Mutating a minibinder against archaeal nascent polypeptide-associated complex protein

The binder covers a largely hydrophobic surface of the archaeal nascent polypeptide-associated complex protein, made of an N-terminal helix and a neighboring beta sheet with an exposed edge. The 92-residue minibinder pairs its third strand with that edge and lays its second and third helices against the target's helix and sheet.

Target sequence: MLGRKMSPRALARTLKRMGITVKEIPDATEVTIRTGTEIIVIEEPKIQVMKMQGEEIFQITGKTVRKPLVVEERIEIPDEDVKLVAEQVGCSLEEAEKALIESKGDIAEAIIRLRAEKK

Starting binder sequence: SEELLEFLYGLKSERYVPTPGGTVVRVYVFENPETGKEVFFLFPMDGESFDLDDLPPEQREIIALFALFIRAFLESDDPEEFFKILIEEMNQ

Predicted structure:
Amino acid sequence: MLGRKMSPRALARTLKRMGITVKEIPDATEVTIRTGTEIIVIEEPKIQVMKMQGEEIFQITGKTVRKPLVVEERIEIPDEDVKLVAEQVGCSLEEAEKALIESKGDIAEAIIRLRAEKK
Amino acid sequence: SEELLEFLYGLKSERYVPTPGGTVVRVYVFENPETGKEVFFLFPMDGESFDLDDLPPEQREIIALFALFIRAFLESDDPEEFFKILIEEMNQ
Repeated sequence: MLGRKMSPRALARTLKRMGITVKEIPDATEVTIRTGTEIIVIEEPKIQVMKMQGEEIFQITGKTVRKPLVVEERIEIPDEDVKLVAEQVGCSLEEAEKALIESKGDIAEAIIRLRAEKK
Repeated sequence: SEELLEFLYGLKSERYVPTPGGTVVRVYVFENPETGKEVFFLFPMDGESFDLDDLPPEQREIIALFALFIRAFLESDDPEEFFKILIEEMNQ
């Protein structure tokens, strides 16, 4: 009747009557949701888990940051990394850059690959 | 409970997130357009969208209870205190 806003105690009593438990996940630092169009990062999240007959439903709130999807194929190779690989192997900058592209930016893999080629 | 369901459906937006294992997680985002507060509501199992006309009666009551929970966060002046008190009472 006077149900425009329900107090937290009244809501808790209703949930208990329905056999629903509510717990909080302590000390969570972030939640990341990867969708087909964006990445949603929820920082300093407050996470409540509502459980009824073996089903768990998560309610998450916090500071939301939305980022565009980043495709690995579009990773740029930093000049610093090219230089590092070239110095470690003793090869040209072009050879180092090519190896880094083939290794998807993985410096250790690029060095190993170049060294194997060199004998 | 019908009033609460109408409140929920008026604020809802939906996202569907497939997992690498082929399971689909439903992510509902509920936003208060006046304050910009958002609540993310995750169903970590295969489920159906919220549609009042297609749900069995017992599921409507469960969804109505979750709508109360979401509404409390979106409309509370101090949602952290609200849920602190709620959880303390749940543990009594």

Every structure and every effect on binding described here comes from computation, not experiment. Each design adds mutations to the incumbent, the best binder so far, and is judged against it.

The first design is F40->Y. In the binder's third strand, F40 rests on target I33, I40, I42, I60 and T64 and makes a backbone hydrogen bond with target I60. The mutation is predicted to be neutral. Tyrosine keeps these contacts and adds a hydrogen bond to target R66, apparently for no net gain, so the starting binder remains the incumbent.

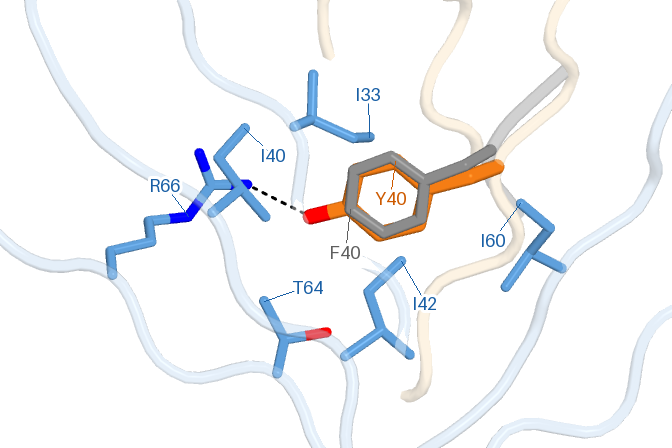
F40->Y amid target I33, I40, I42, I60, T64 and R66, with the old side chain gray, the new one orange and target residues blue. In every panel, a dashed line is a polar contact in that particular model; some don't hold up in repeat predictions, and the text doesn't count them.

L86->I alters a leucine in the third helix that nestles against target P8, L11 and A12. This is computed to be unfavorable, and the complex cannot be placed with confidence. Isoleucine branches closer to the backbone and may fit poorly between the helices.

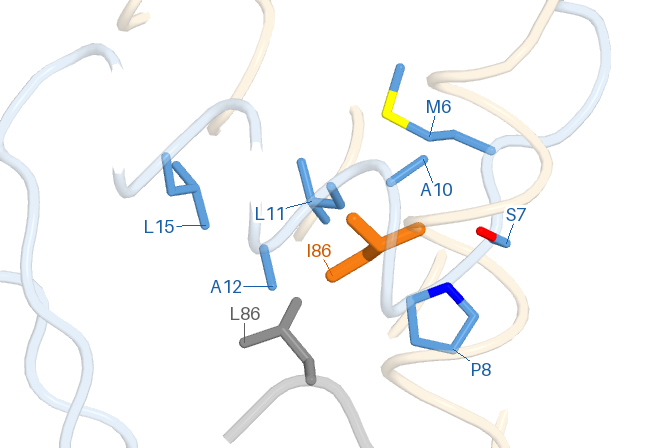
L86->I overlaid on the earlier pose, near target P8, L11, A12 and L15.

E38->R reverses the charge of a third-strand glutamate that forms a salt bridge with target R66. It is predicted to weaken binding. No reliable pose emerges, but trading an attraction for two neighboring positive charges is a plausible cause.

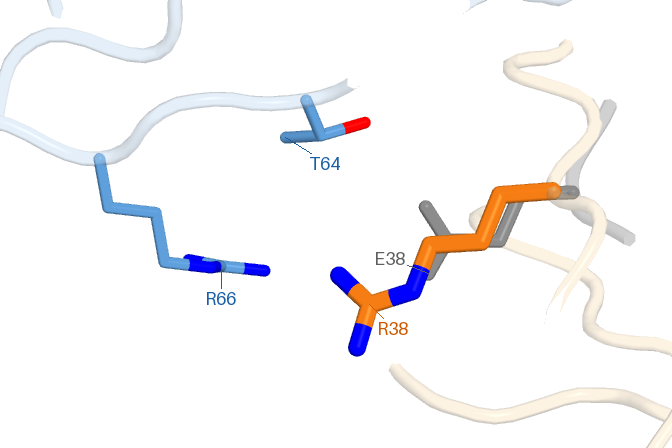
E38->R beside target T64 and R66.

R15->Y replaces a first-strand arginine that only grazes target E38. The mutation is predicted to be beneficial, and this design becomes the incumbent. Y15 lies against target T35, E38 and I40 and hydrogen bonds to that glutamate, while binder V17 gains contact with target T35. The ring and hydroxyl seem well matched to this partly polar patch.

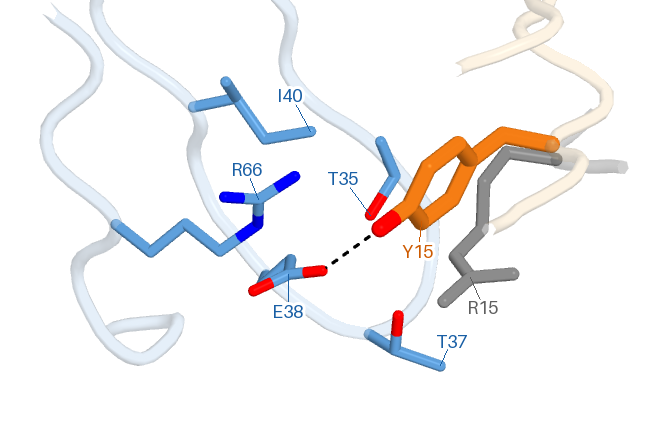
R15->Y with target T35, T37, E38, I40 and R66.

In K12->Y/Q92->A, the binder's lysine sits near the like-charged target R66, and its terminal glutamine makes a backbone hydrogen bond to target K16. The pair is predicted to be deleterious. Y12 and A92 only brush those partners. Any relief from repulsion may be outweighed by the loosened terminus, though the two effects cannot be separated.

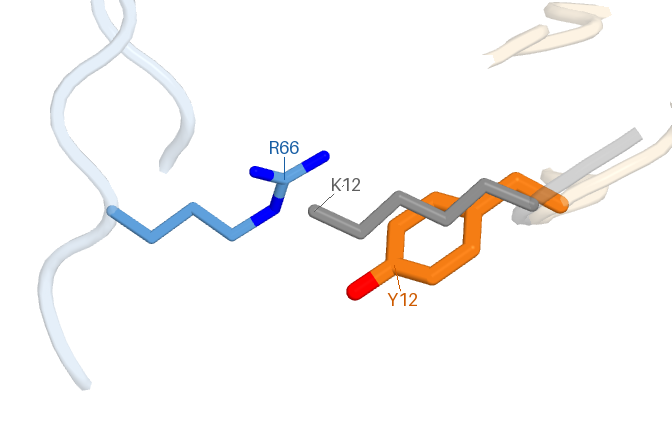
K12->Y near target R66.

K12->V/V27->E changes the same lysine along with a second-strand valine that touches target I33. The result is computed to be strongly unfavorable, with no trustworthy pose. A carboxylate against a hydrophobic surface could be costly, but K12 changes in this loss and the previous one, so it may contribute too.

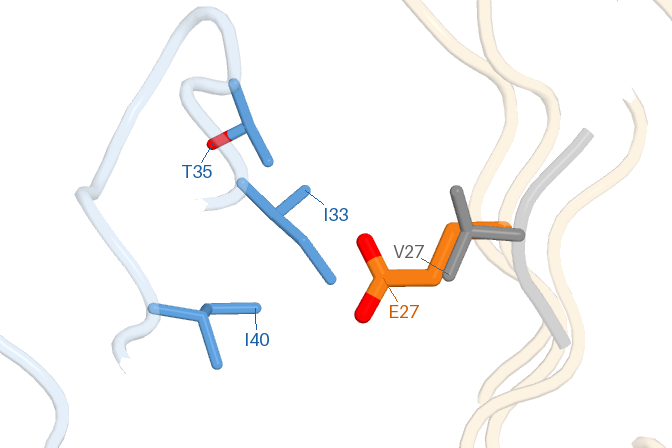
V27->E with target I33, T35 and I40.

V17->I enlarges the first-strand valine resting on target T35. The predicted effect is neutral, and the incumbent stays. Isoleucine only skims target I33, R34 and T35, suggesting that the extra carbon finds no pocket to fill.

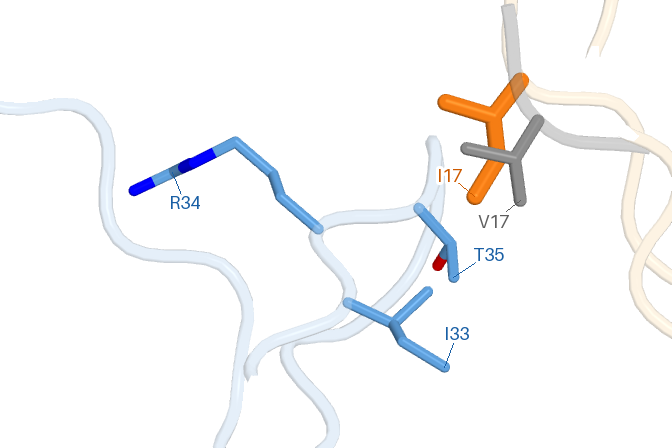
V17->I alongside target I33, R34 and T35.

L86->K/E89->G changes two residues facing the target's helix. Binder L86 contacts target P8, L11 and A12, while E89 touches target R9 and A12, with a salt bridge to R9 and a backbone hydrogen bond to K16. Together the mutations are predicted to weaken binding. Neither new residue holds a steady contact, and binder F83 instead meets target K46 and T61. Losing both hydrophobic packing and a charge pair probably loosens the helices' hold on each other.

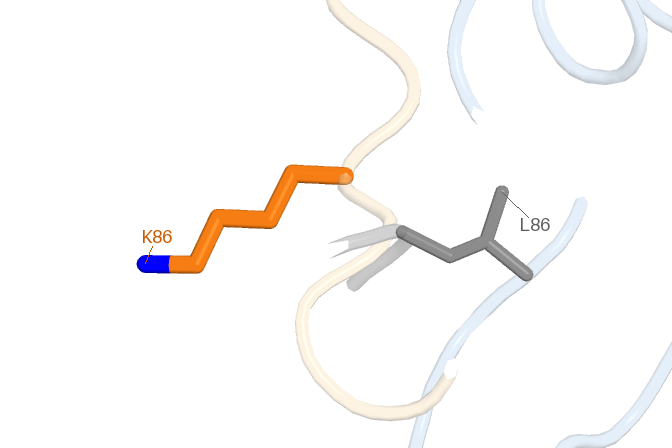
L86->K with the old binder overlaid on the new pose and no target residue near enough to draw.

P44->R/L65->V replaces a third-strand proline lying on target E56 and a second-helix leucine lying on target L15 and M18. The combination is computed to be favorable, and both mutations enter the incumbent. V65 contacts target M18 and M52, and binder E61 now reaches M18 as well, whereas R44 only grazes target E55 and E56. The smaller valine may let the helix settle against the methionines, although neither mutation is tested alone.

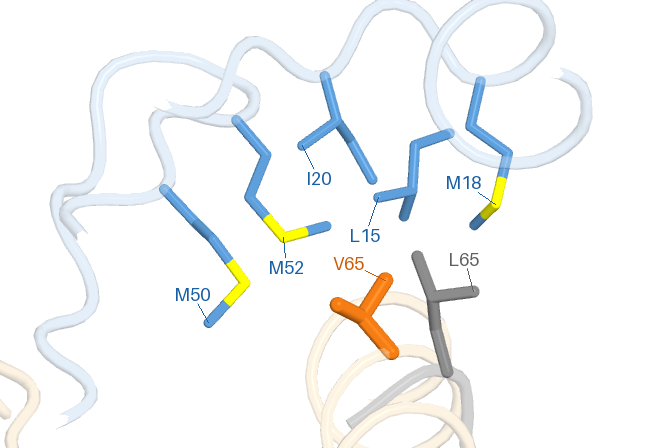
L65->V among target L15, M18, I20, M50 and M52.

Next comes L42->Q/E75->L. Binder L42 rests on target I33 and I60 and pairs its backbone with target F58, while E75, in the second helix, lightly touches target R4 and K5. This design is predicted to be strongly deleterious. Q42 keeps the backbone bond and lies on F58 but leaves both isoleucines, and L75 meets target G3. A polar amide in a greasy site and the removal of an acid near basic residues could each be responsible.

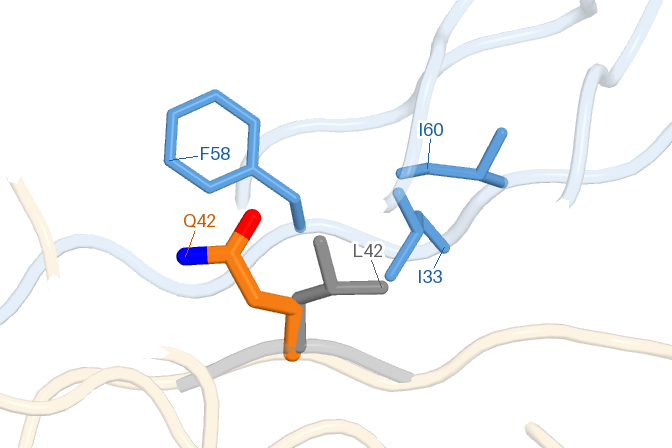
L42->Q with target I33, F58 and I60.

R44->V/E58->R mutates two peripheral residues, the arginine skimming target E55 and E56 and a second-helix glutamate skimming target Q53. The pair is predicted to be neutral and is not kept. V44 remains peripheral, while R58 lies along target Q53, hydrogen bonds to its backbone and forms a salt bridge with target E55. Such exposed polar contacts may gain little over contact with water.

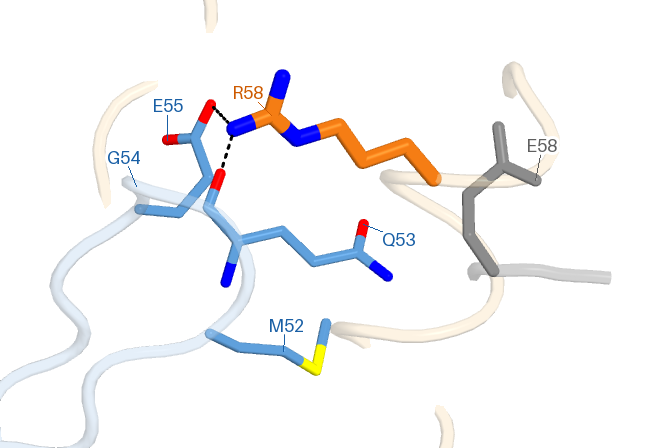
E58->R beside target M52, Q53, G54 and E55.

E58->S/E61->G changes that glutamate again, along with binder E61, which touches target M18 and M52 and hydrogen bonds to target Q53. Predicted binding is essentially unchanged, so the incumbent stands. Both new residues make only glancing contact, and binder V-shaped packing is not needed to describe the one gain, a contact from I87 to target Q48. The two glutamates appear dispensable.

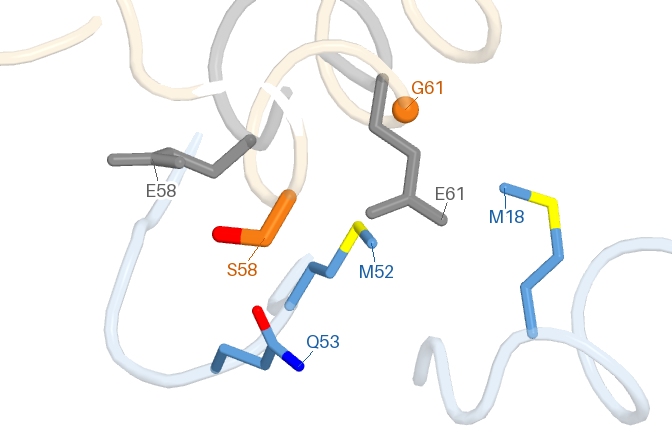
E61->G/E58->S near target M18, M52 and Q53.

L42->A/E61->P removes the leucine lying on target I33 and I60 and the glutamate contacting target M18, M52 and Q53. This too is computed to be neutral and is set aside. A42 retains only the backbone bond to target F58, and P61 touches target M52. New contacts from binder I62 to target E55 and binder I87 to target Q48 may offset the lost packing.

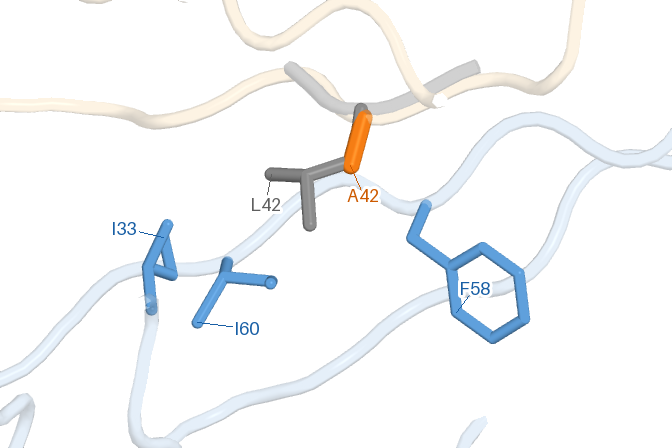
L42->A facing target I33, F58 and I60.

V17->T/F82->N makes two hydrophobic positions polar. Binder V17 touches target T35, and F82, in the third helix, spreads across target M6, S7, P8 and L11. The design is predicted to weaken binding greatly. T17 only brushes target R34 and T35, N82 keeps just target P8, and binder L86 loses its own contact with P8. Loss of the broad aromatic surface is the likelier cause, though it is not isolated.

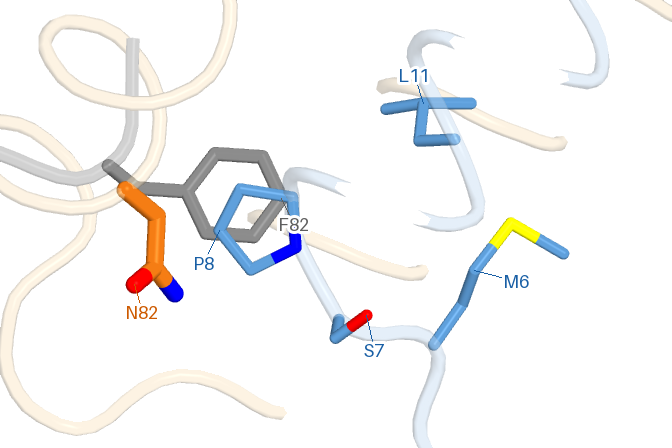
F82->N with target M6, S7, P8 and L11.

In F43->W/I87->V, the third-strand phenylalanine rests on target I57 and the third-helix isoleucine on target V22. The pair is predicted to strengthen binding, and both mutations join the incumbent. W43 keeps the I57 contact and adds a hydrogen bond to target E55, while V87 lies against target E24. The indole can both pack and donate a hydrogen bond, which may explain the gain, but the valine could share the credit.

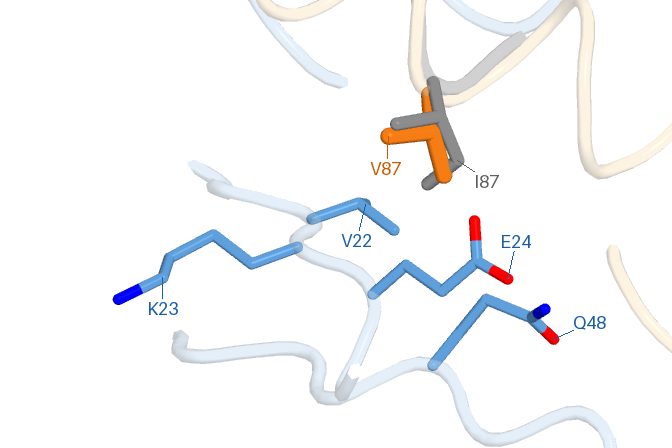
I87->V near target V22, K23, E24 and Q48.

I62->V/M90->L makes two conservative changes. In the second helix, I62 contacts target M52 and E55, and near the binder's end M90 contacts target A12, L15, K16, T21 and V22. The computed effect is neutral, leaving the incumbent in place. V62 touches target M52 and I57, and L90 keeps the methionine's partners except T21. Similar hydrophobic side chains seem to serve about equally well here.

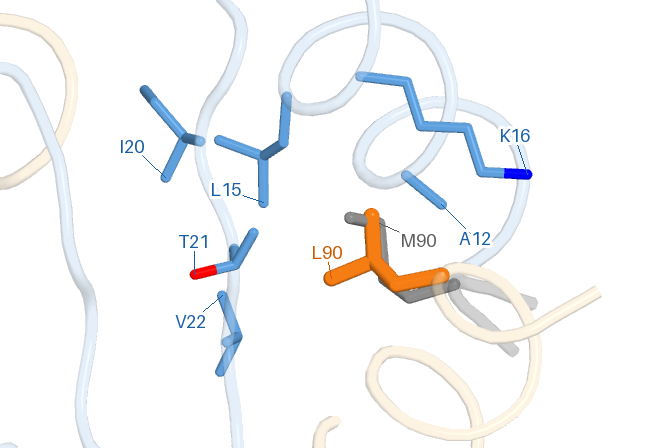
M90->L amid target A12, L15, K16, I20, T21 and V22.

L42->A/A72->G shortens the leucine, now touching target I60 and backbone-bonded to target F58, and a second-helix alanine that grazes target M6 and L11. The pair is predicted to be deleterious. A42 keeps only its backbone bond, G72 just brushes target M6, and the hydrogen bond from binder W43 to target E55 disappears. Since L42->A is tolerated in an earlier pairing, helix-destabilizing glycine is a suspect, but the background also differs.

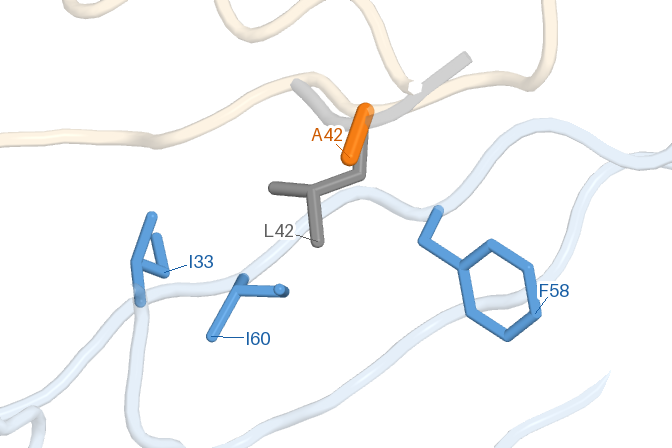
L42->A near target I33, F58 and I60.

The best design overall carries R15->Y/F43->W/P44->R/L65->V/I87->V. It is predicted to bind far more strongly than the starting binder, with a confidently modelled interface.

Final binder sequence: SEELLEFLYGLKSEYYVPTPGGTVVRVYVFENPETGKEVFFLWRMDGESFDLDDLPPEQREIIAVFALFIRAFLESDDPEEFFKILVEEMNQ

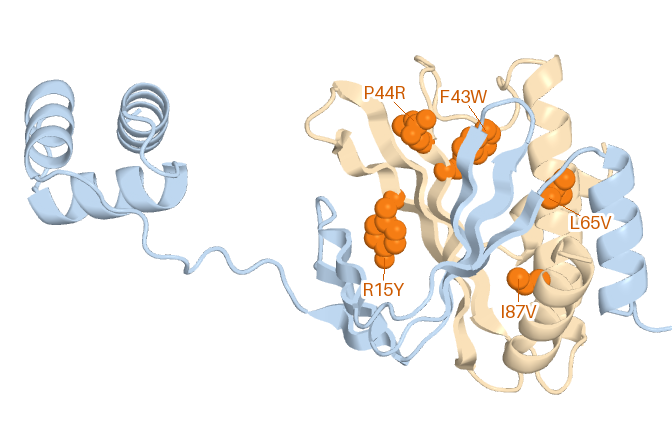
The final complex, with the target pale blue, the binder pale orange and side chains that differ from the start as orange spheres.

For this target, the predictions favor a strand paired through binder positions 40 and 42 with target I60 and F58, with an aromatic ring at 40, an acid at 38 facing target R66, and nonpolar residues at 27 and 42. Tyrosine at 15 is the only improvement traced to a single mutation. Tryptophan at 43 and valine at 65 and 87 are favored as parts of pairs. Against the target's helix, the models favor hydrophobic side chains: phenylalanine at 82, leucine at 86, and methionine or leucine at 90, with glutamate at 89 beside target R9.

The predictions argue against a positive charge at 38 and isoleucine at 86. On the weaker evidence of paired mutations, they also discourage polar or charged residues at 27, 42, 82 and 86, glycine at 72 or 89, and replacing K12. Positions 44, 58 and 61 appear permissive, and extra polar contacts at the rim do not reliably improve predicted binding.